Engineer: The target is a 3-hydroxybutyryl-CoA dehydrogenase from Bacillales.
Target: MDFQNITIAGSGVLGSQIAYQTAFKGFHVYVYDISAEAIEQAKERISGLKARYRKDLGATEQEVDAAYNRISFSDDLGQAVASADLVIEAIPEVVSIKTDFYQKLGKLAPKKNGLCNELIDPTAKPVC
Starting antibody, VH (H:) and VL (L:), each numbered sequentially: VH: QVQLVQSGGGVVQPGRSLKLSCLASGYSSKFNDMNWVKQRPGRGLEWIGRIESSGGTKHYNQDFKDRFTISRDKSKNTLYLQMNSLRPEDTAVYYCARFTHWGLADWGQGTLVTVSS VL: DIQMTQSPSTLSASVGDRVTITCKASENIDNELSWYQQKPGKAPKLLIYGASTLQTGVPSRFSGSGSGTDFTLTISSLQPDDFATYYCGQNLNMPVTFGQGTKVEVK

Folding the sequences together gives this model.
């Protein structure tokens, strides 16, 4: 399955791990967060995952670098979801943040029309 | 949205140094890895290197590693290329470019460096 | 390093023509190929990424195909704005490498 674009909404520990594993499997990934500080921390976590994948999973340097190269970051939701085939939610349980995110995503998803931007809560099934 | 505005080029003699600047603007530009690309007159594109947005890890094409240094001032949102011991073959247009998971998505306008005696 | 080879180096075409440019990688790069357009005196512009996905704002007459080592850029009906030099580039591993370019010029 080539050419899959996946957006991870939320850049905490879980979001960063999902992003790197998704990229390691060959998908192109955007990581979205509203907080620039959270994005910087996520970049550090993801960079550290390269070493862990090499040591613990036997990944080659080429494989871990390729996974890193498939990840981009944005605090602009429109940019992050413009080409998304699937959106995975890893946003903290803060009502105002989730409400704002879903309202913006709802506007973007209908305009992407017959295309299914599946929204996945890590604990729920895709919405689509 | 993302704009990369370059400066710092010019004519210099062989053996001299030059520092190029690339000012980035746009909300997401500070989160992406930044790159330098060289294009000699009438020639193709040659990647010089990349600086990661977090931690400042730098990656270089081996052809440039000894003489060129990439740096970034996050407070000014500015990318730099320090070029030392310049040679006539360094005469080129130099581009800064923002890397996304897709490739080099946004490019500066280019800065001409001419090295001649 | 992964070497990228484009053909042809130069292509003469008229407005309305179907234009095809090929790019070959020296080793398997899956779909990690981008196409760039560069006009004289201008910076390159990303057209296609992931071998076949159009960058936002790129006209639908552009399309990309291929995977592994063999890739194709197609312009279905050449427009005056499309006379330019086109480069492929791989993003699988560093160093990032480019094809030597294909100049599309007026016949």
């Amino acid at each position: 399955m080539d050419f899959q674009n996946i957006t991870i909404a939320g850049s905490g520990v879980l979001g960063s791990q999902i992003a790197y594993q998704t990229a390691f499997k060959g998908f192109h990934v955007y990581v979205y967060d509203i907080s620039a500080e959270a994005i910087e921390q996520a970049k550090e976590r993801i960079s550290g995952l390269k070493a862990r994948y090499r040591k613990d999973l036997g990944a080659t340097e080429q494989e871990v670098d390729a996974a890193y190269n498939r990840i981009s970051f944005s605090d602009d939701l429109g940019q992050a979801v413009a080409s998304a085939d699937l959106v995975i939610e890893a946003i903290p349980e803060v009502v105002s943040i989730k409400t704002d995110f879903y309202q913006k995503l709802g506007k973007l998803a209908p305009k992407k029309n017959g295309l299914c931007n599946e929204l996945i809560d890590p604990t729920a099934k895709p919405v689509c | 949205q993302v704009q990369l505005v370059q400066s710092g080029g010019g004519v210099v003699q062989p053996g001299r140094s030059l520092k190029l600047s690339c000012l980035a603007s746009g909300y997401s530009s500070k989160f992406n890895d930044m790159n330098w690309v060289k294009q000699r007159p009438g020639r193709g594109l040659e990647w010089i290197g990349r600086i990661e947005s977090s931690g400042g890890t730098k990656h270089y094409n081996q052809d440039f590693k000894d003489r060129f240094t990439i740096s970034r001032d996050k407070s000014k949102n500015t990318l730099y290329l320090q070029m030392n011991s310049l040679r006539p073959e360094d005469t080129a247009v130099y581009y800064c470019a923002r890397f996304t998971h897709w490739g080099l998505a946004d490019w500066g306008q280019g800065t001409l460096v001419t090295v001649s005696s | 390093d992964i070497q990228m080879t484009q053909s042809p180096s130069t292509l003469s075409a008229s407005v309305g023509d179907r234009v095809t440019i090929t790019c070959k990688a020296s080793e398997n790069i899956d779909n990690e190929l981008s196409w760039y357009q560069q006009k004289p005196g201008k910076a390159p512009k990303l057209l296609i990424y992931g071998a076949s996905t159009l960058q936002t704002g790129v006209p639908s007459r552009f399309s990309g195909s291929g995977s592994g080592t063999d890739f194709t850029l197609t312009i279905s009906s050449l427009q005056p704005d499309d006379f330019a030099t086109y480069y492929c580039g791989q993003n699988l591993n560093m160093p990032v490498t480019f094809g030597q370019g294909t100049k599309v010029e007026v016949k």
The complexes here are computer models, and every binding outcome is predicted from them, not measured.

Engineer: The first candidate pairs L:G50D in CDR-L2 with L:N91Y in CDR-L3. Is the effect on affinity positive, negative or null?

Analyst: Negative, by prediction. In the baseline, G50 makes no steady contact and N91 only grazes target N69. With both substitutions, the model no longer places the antibody reliably. Two small or modest side chains become larger ones, which may fit poorly, but the pair can't say which matters. The baseline stays.

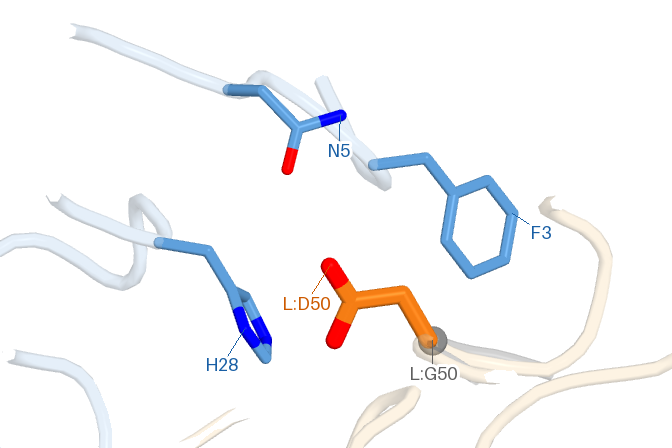
L:G50D laid onto the earlier design's pose, near target F3, N5 and H28 (old side chain gray, new one orange, target residues blue). Dashes in these pictures mark polar contacts in a single prediction; the discussion ignores those that don't recur across predictions.

Engineer: Next is H:H101N, in the middle of CDR-H3. How would binding shift?

Analyst: It would probably not shift; the candidate is predicted to be about level. H101 lies against target H28, V29, Y30, R70, I71 and S72, with hydrogen bonds to S72 and a backbone one to H28. N101 keeps the backbone bonds to H28 and S72 and adds a side-chain bond to the backbone of V29, but touches less surface. Asparagine is smaller yet still polar, so the gain and loss may offset. The baseline stays.

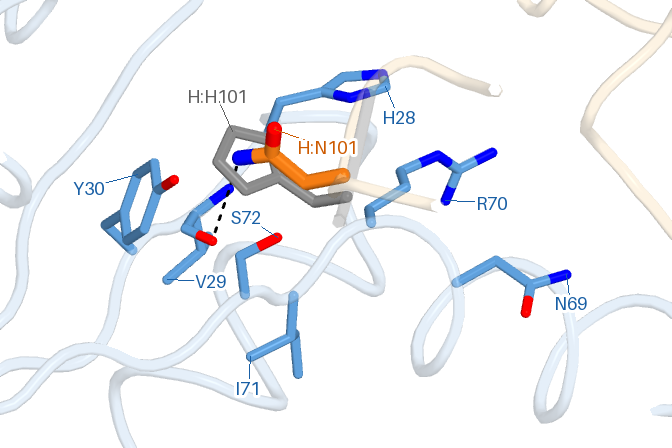
H:H101N beside target H28, V29, Y30, N69, R70, I71 and S72.

Engineer: Now H:H101N comes with H:S54P in CDR-H2. Is this a better binder than the baseline?

Analyst: No, it's predicted to be a poorer one. S54 rests against target K43 in the baseline, and H101 holds the strand around S72. Here neither new residue has a dependable position. H101N alone is roughly neutral, so suspicion falls on S54P or on the combination, but the contacts don't settle it. The baseline stays.

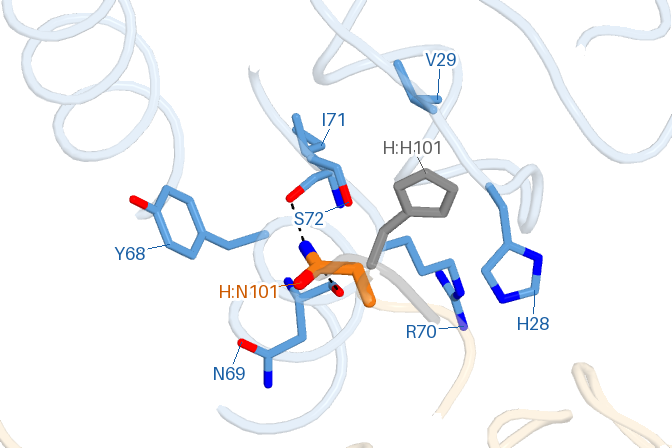
H:H101N in the candidate that also carries H:S54P, with target H28, V29, Y68, N69, R70, I71 and S72.

Engineer: L:N93D is a single substitution in CDR-L3. Positive, negative or null?

Analyst: Negative, the predictions say. N93 packs against target Q62 and hydrogen-bonds to both its side chain and its backbone. With D93 the modelled pose becomes unreliable, so none of that can be counted on. Target D65 lies nearby, and a likely reason is that a new negative charge is unwelcome beside it. The baseline stays.

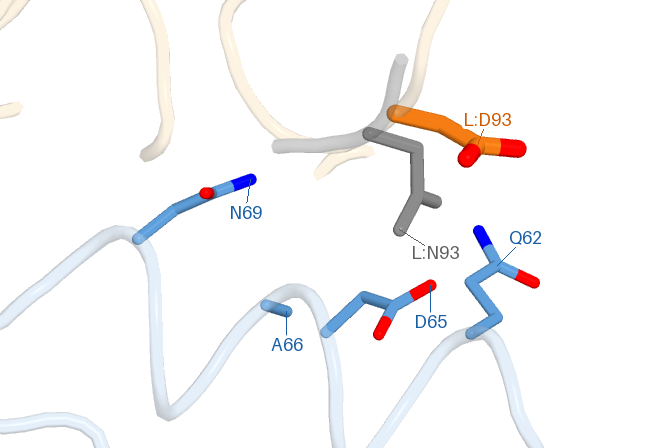
L:N93D near target Q62, D65, A66 and N69.

Engineer: What if the binder takes on H:S53W in CDR-H2 and L:N93Q in CDR-L3 together?

Analyst: Binding would likely weaken, according to the model. S53 hydrogen-bonds to target K43, and N93 holds Q62. Neither W53 nor Q93 settles into a trustworthy pose. Tryptophan is far bulkier than serine, and glutamine is longer than asparagine, so size may be the trouble, though the pair hides which one counts. The baseline stays.

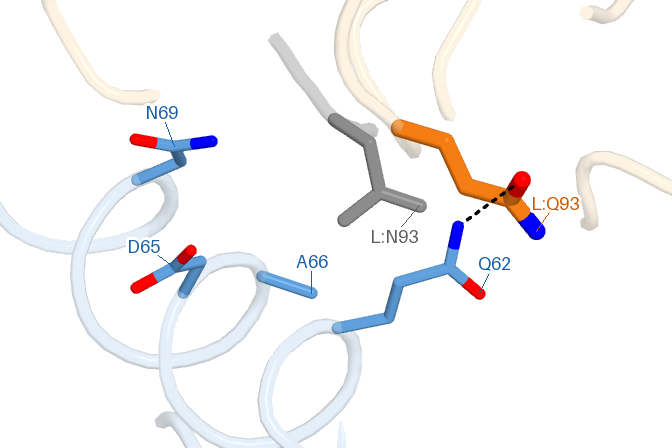
L:N93Q near target Q62, D65, A66 and N69.

Engineer: The next candidate joins H:S54P in CDR-H2 to L:L92Y in CDR-L3. Does it beat the baseline?

Analyst: Yes, it's the better binder by prediction, and it becomes the baseline. P54 packs on target E40 and K43 and adds a backbone hydrogen bond to K43. Y92 keeps L92's packing on A66 and its backbone bond to N69, and reaches Q62 as well. Elsewhere, H:D33 gains a salt bridge with K43 and L:D30 one with R70, while H:E52 loses its salt bridge with K50 and H:R50 its bond to N69. Tyrosine's larger aromatic face may help, but the credit belongs to the pair.

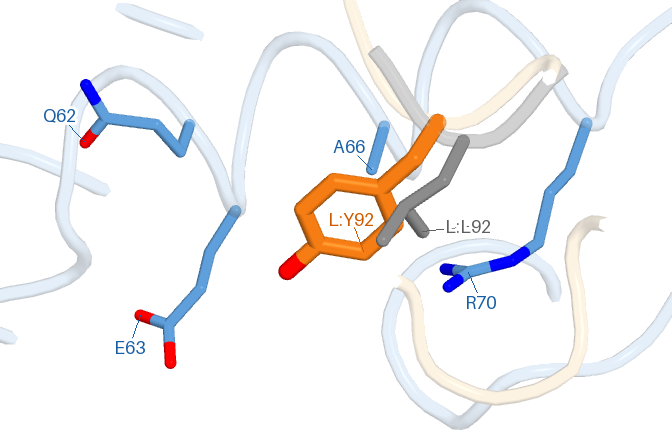
L:L92Y near target Q62, E63, A66 and R70.

Engineer: On that new baseline, L:E32T changes CDR-L1. What is the effect on affinity?

Analyst: Negative, as modelled. E32 forms a salt bridge with target R70 and also contacts H28. T32 keeps only a hydrogen bond to R70. H:H101 also loses its packing on H28, R70 and I71, though H:W102 picks up V29 and R70. The simplest inference is that R70 wants a negative charge, which threonine lacks. The baseline stays.

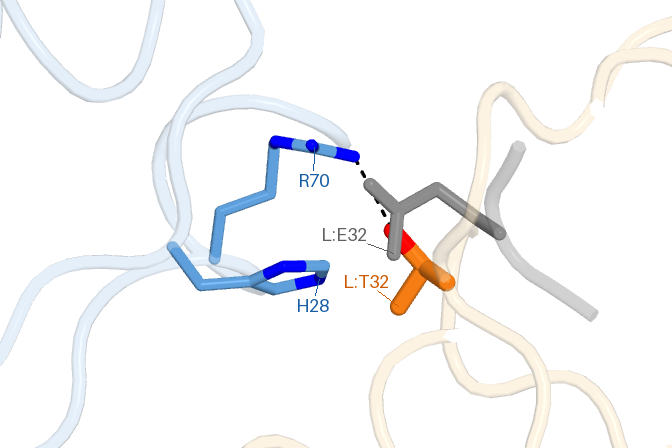
L:E32T near target H28 and R70.

Engineer: L:G50N in CDR-L2 and L:Y92F in CDR-L3 go in together. How would binding shift?

Analyst: It would probably weaken, and by a large margin. G50 just brushes target H28, while Y92 covers Q62 and A66. In this candidate neither N50 nor F92 is placed with confidence. F92 differs from tyrosine only by a hydroxyl, for which the baseline shows no specific bond, so the contacts don't explain the size of the drop, or which substitution causes it. The baseline stays.

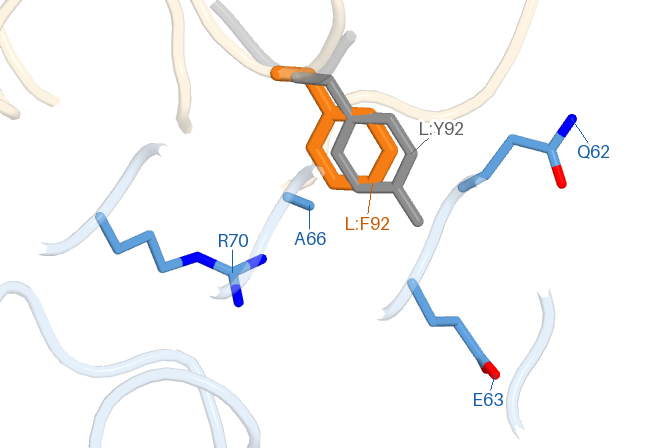
L:Y92F near target Q62, E63, A66 and R70.

Engineer: L:Y92Q tests that CDR-L3 position alone. Better than the baseline?

Analyst: No, it's predicted to be poorer. Q92 keeps the packing on target A66 and the backbone hydrogen bond to N69, but gives up Q62, and neighbouring L:N91 loses its own backbone bond to N69. New bonds from H:R50 to N69 and H:E52 to Y68 don't make up for it. Glutamine lacks the broad aromatic ring, which is the likely cost. The baseline stays.

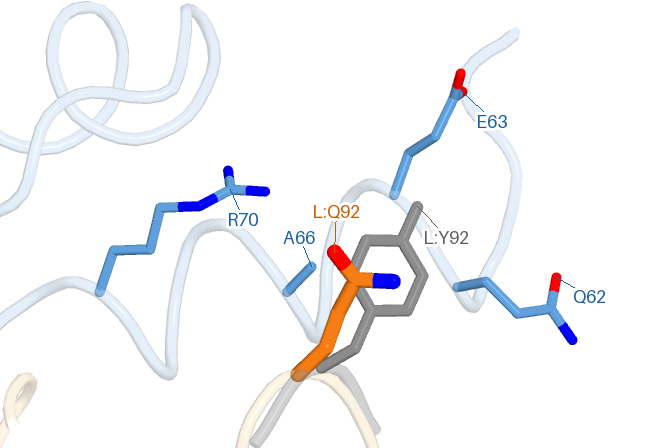
L:Y92Q near target Q62, E63, A66 and R70.

Engineer: Next, H:Y27G in CDR-H1 with H:F99R in CDR-H3. Positive, negative or null?

Analyst: Null, as far as the model can tell. Y27 packs on target Q79, and G27 has no steady contact. F99 only skims N69, whereas R99 hydrogen-bonds to N69's backbone. The pose shifts: H:N32 gains bonds to Y30 and Q79, but H:F31 leaves A36 and I39, and H:D33 loses its salt bridge with K43. Gains and losses appear to cancel. The baseline stays.

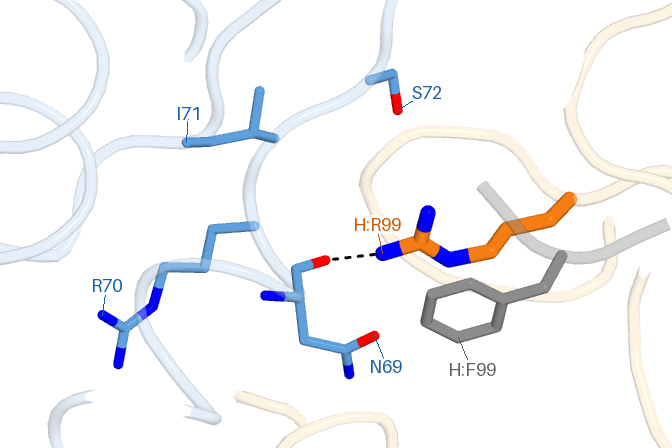
H:F99R near target N69, R70, I71 and S72.

Engineer: L:D30I replaces an acid in CDR-L1. What would that do to binding?

Analyst: It would likely weaken it greatly, by prediction. D30 forms a salt bridge with target R70. I30 cannot, and the model no longer gives a reliable pose. An uncharged, greasy side chain is probably a poor partner for arginine. The baseline stays.

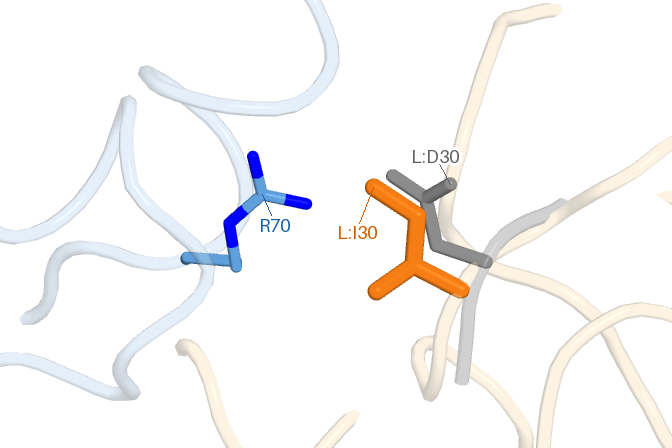
L:D30I near target R70.

Engineer: And H:S28H in CDR-H1, a better binder or not?

Analyst: Neither; they're predicted to be on par. S28 makes no steady contact in this baseline. H28 hydrogen-bonds to target D76 and packs on D76 and Q79, and H:E52 gains a bond to Y68. Why these additions bring no predicted gain isn't clear from the contacts. The baseline stays.

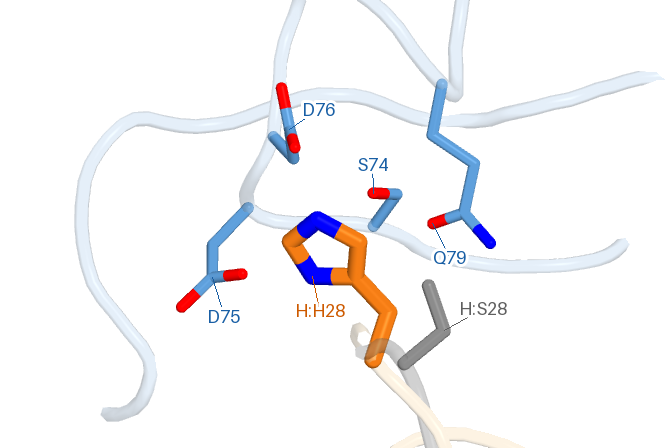
H:S28H near target S74, D75, D76 and Q79.

Engineer: The next candidate combines H:F31Y in CDR-H1 with H:H101Q in CDR-H3. What is the effect?

Analyst: Positive, by prediction, and this becomes the baseline. Y31 keeps F31's packing on target A36, I39, F73 and D75, and adds S74 and a hydrogen bond to D75. Q101 keeps both bonds to S72 and most of the packing, though not that on V29. Tyrosine's hydroxyl offers a polar partner for D75 without giving up the ring, a plausible source of the gain, but the pair doesn't isolate it.

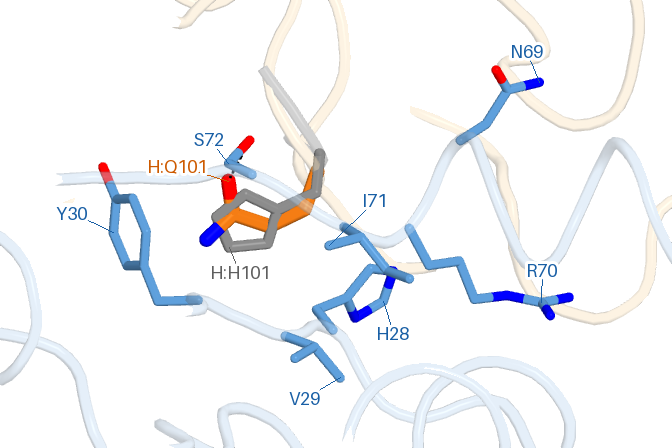
H:H101Q near target H28, V29, Y30, N69, R70, I71 and S72.

Engineer: Now L:E32K in CDR-L1 with L:G50R in CDR-L2. How would binding shift?

Analyst: It would probably weaken, and severely. E32 pairs with target R70 and touches H28; G50 barely reaches H28. Neither K32 nor R50 is placed dependably. Lysine would set positive charge against R70, a likely clash, but R50's share can't be separated. The baseline stays.

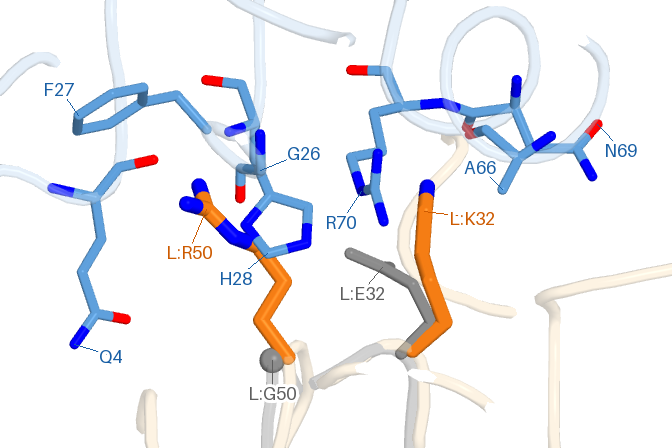
L:E32K and L:G50R laid onto the earlier design's pose, near target Q4, G26, F27, H28, A66, N69 and R70.

Engineer: L:E32D keeps the acid at that CDR-L1 position but shortens it. Is it the better binder?

Analyst: Yes, the predictions rank it better, and it becomes the baseline. D32 keeps the salt bridge with target R70 but gives up E32's contacts with H28. Others take those over: H:Q101 gains a backbone hydrogen bond to H28 and packing on V29, and L:Y49 packs on H28. The shorter acid may keep the needed charge while leaving room for these neighbours.

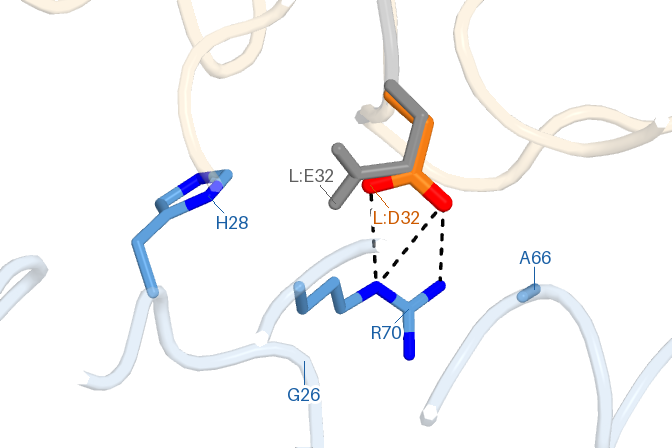
L:E32D near target G26, H28, A66 and R70.

Engineer: L:T53N in CDR-L2 joins L:N93D in CDR-L3. Positive, negative or null?

Analyst: Negative, as predicted. N53 packs on target Q4, which T53 only grazes. D93 still bonds to and packs on Q62, but sits close to the like-charged D65. L:E27 gains a bond to Q62, while L:Y92 loses its backbone bond to N69. Repulsion from D65 is the likely cost, and N93D alone also ranks worse on the starting design. The baseline stays.

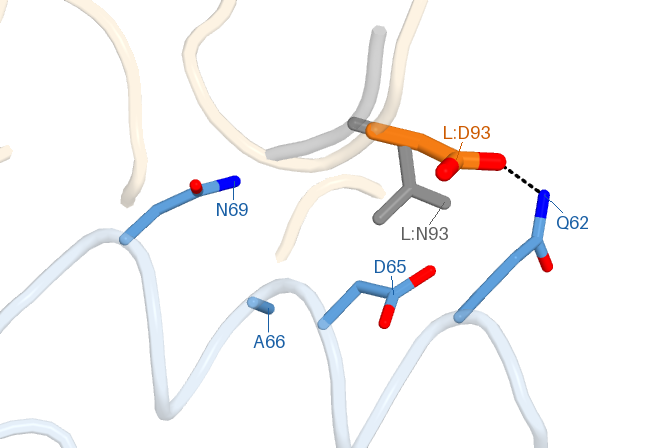
L:N93D near target Q62, D65, A66 and N69.

Engineer: Which design is best overall, then?

Analyst: The one carrying H:F31Y, H:S54P, H:H101Q, L:E32D and L:L92Y. It is predicted to be far better than the starting antibody.
Best design: VH: QVQLVQSGGGVVQPGRSLKLSCLASGYSSKYNDMNWVKQRPGRGLEWIGRIESPGGTKHYNQDFKDRFTISRDKSKNTLYLQMNSLRPEDTAVYYCARFTQWGLADWGQGTLVTVSS VL: DIQMTQSPSTLSASVGDRVTITCKASENIDNDLSWYQQKPGKAPKLLIYGASTLQTGVPSRFSGSGSGTDFTLTISSLQPDDFATYYCGQNYNMPVTFGQGTKVEVK

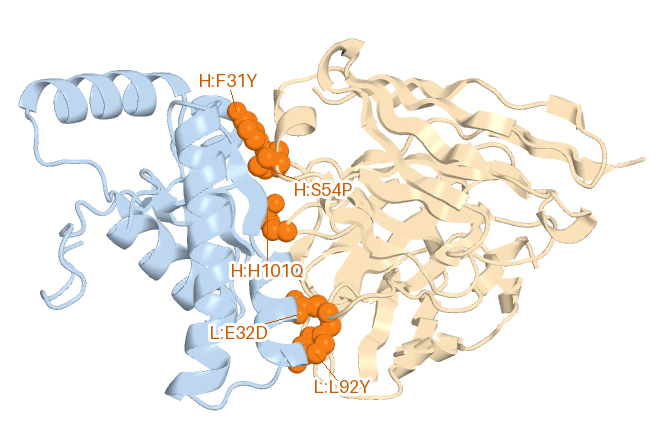
The whole final complex, target pale blue and binder pale orange, with side chains that differ from the start as orange spheres.

Engineer: What does this target want from a binder?

Analyst: The predictions favor acids facing target R70: aspartate at L:30 and L:32. Losing the charge at either position ranks worse, and lysine at L:32 fares very badly, though only alongside L:G50R. Target K43 is met by H:D33's salt bridge and by backbone bonds from H:S53 and H:P54.

At L:92, a tyrosine spanning Q62 and A66 looks best; glutamine ranks worse, and phenylalanine does too, but only in a pair. L:N93 suits Q62, and aspartate there is best avoided, with D65 so near.

At H:31, an aromatic ring covers A36, I39 and F73, and tyrosine's hydroxyl can also reach D75. H:101 needs a polar residue that keeps hold of S72; histidine, asparagine and glutamine can all do so. The benefits of H:F31Y, H:H101Q, H:S54P and L:L92Y were each seen only in pairs, so their separate shares stay uncertain.

H:28 tolerates change, as do H:27 and H:99 together. Every candidate altering L:G50 ranks worse, always with a second substitution, so leaving that glycine alone is the cautious choice.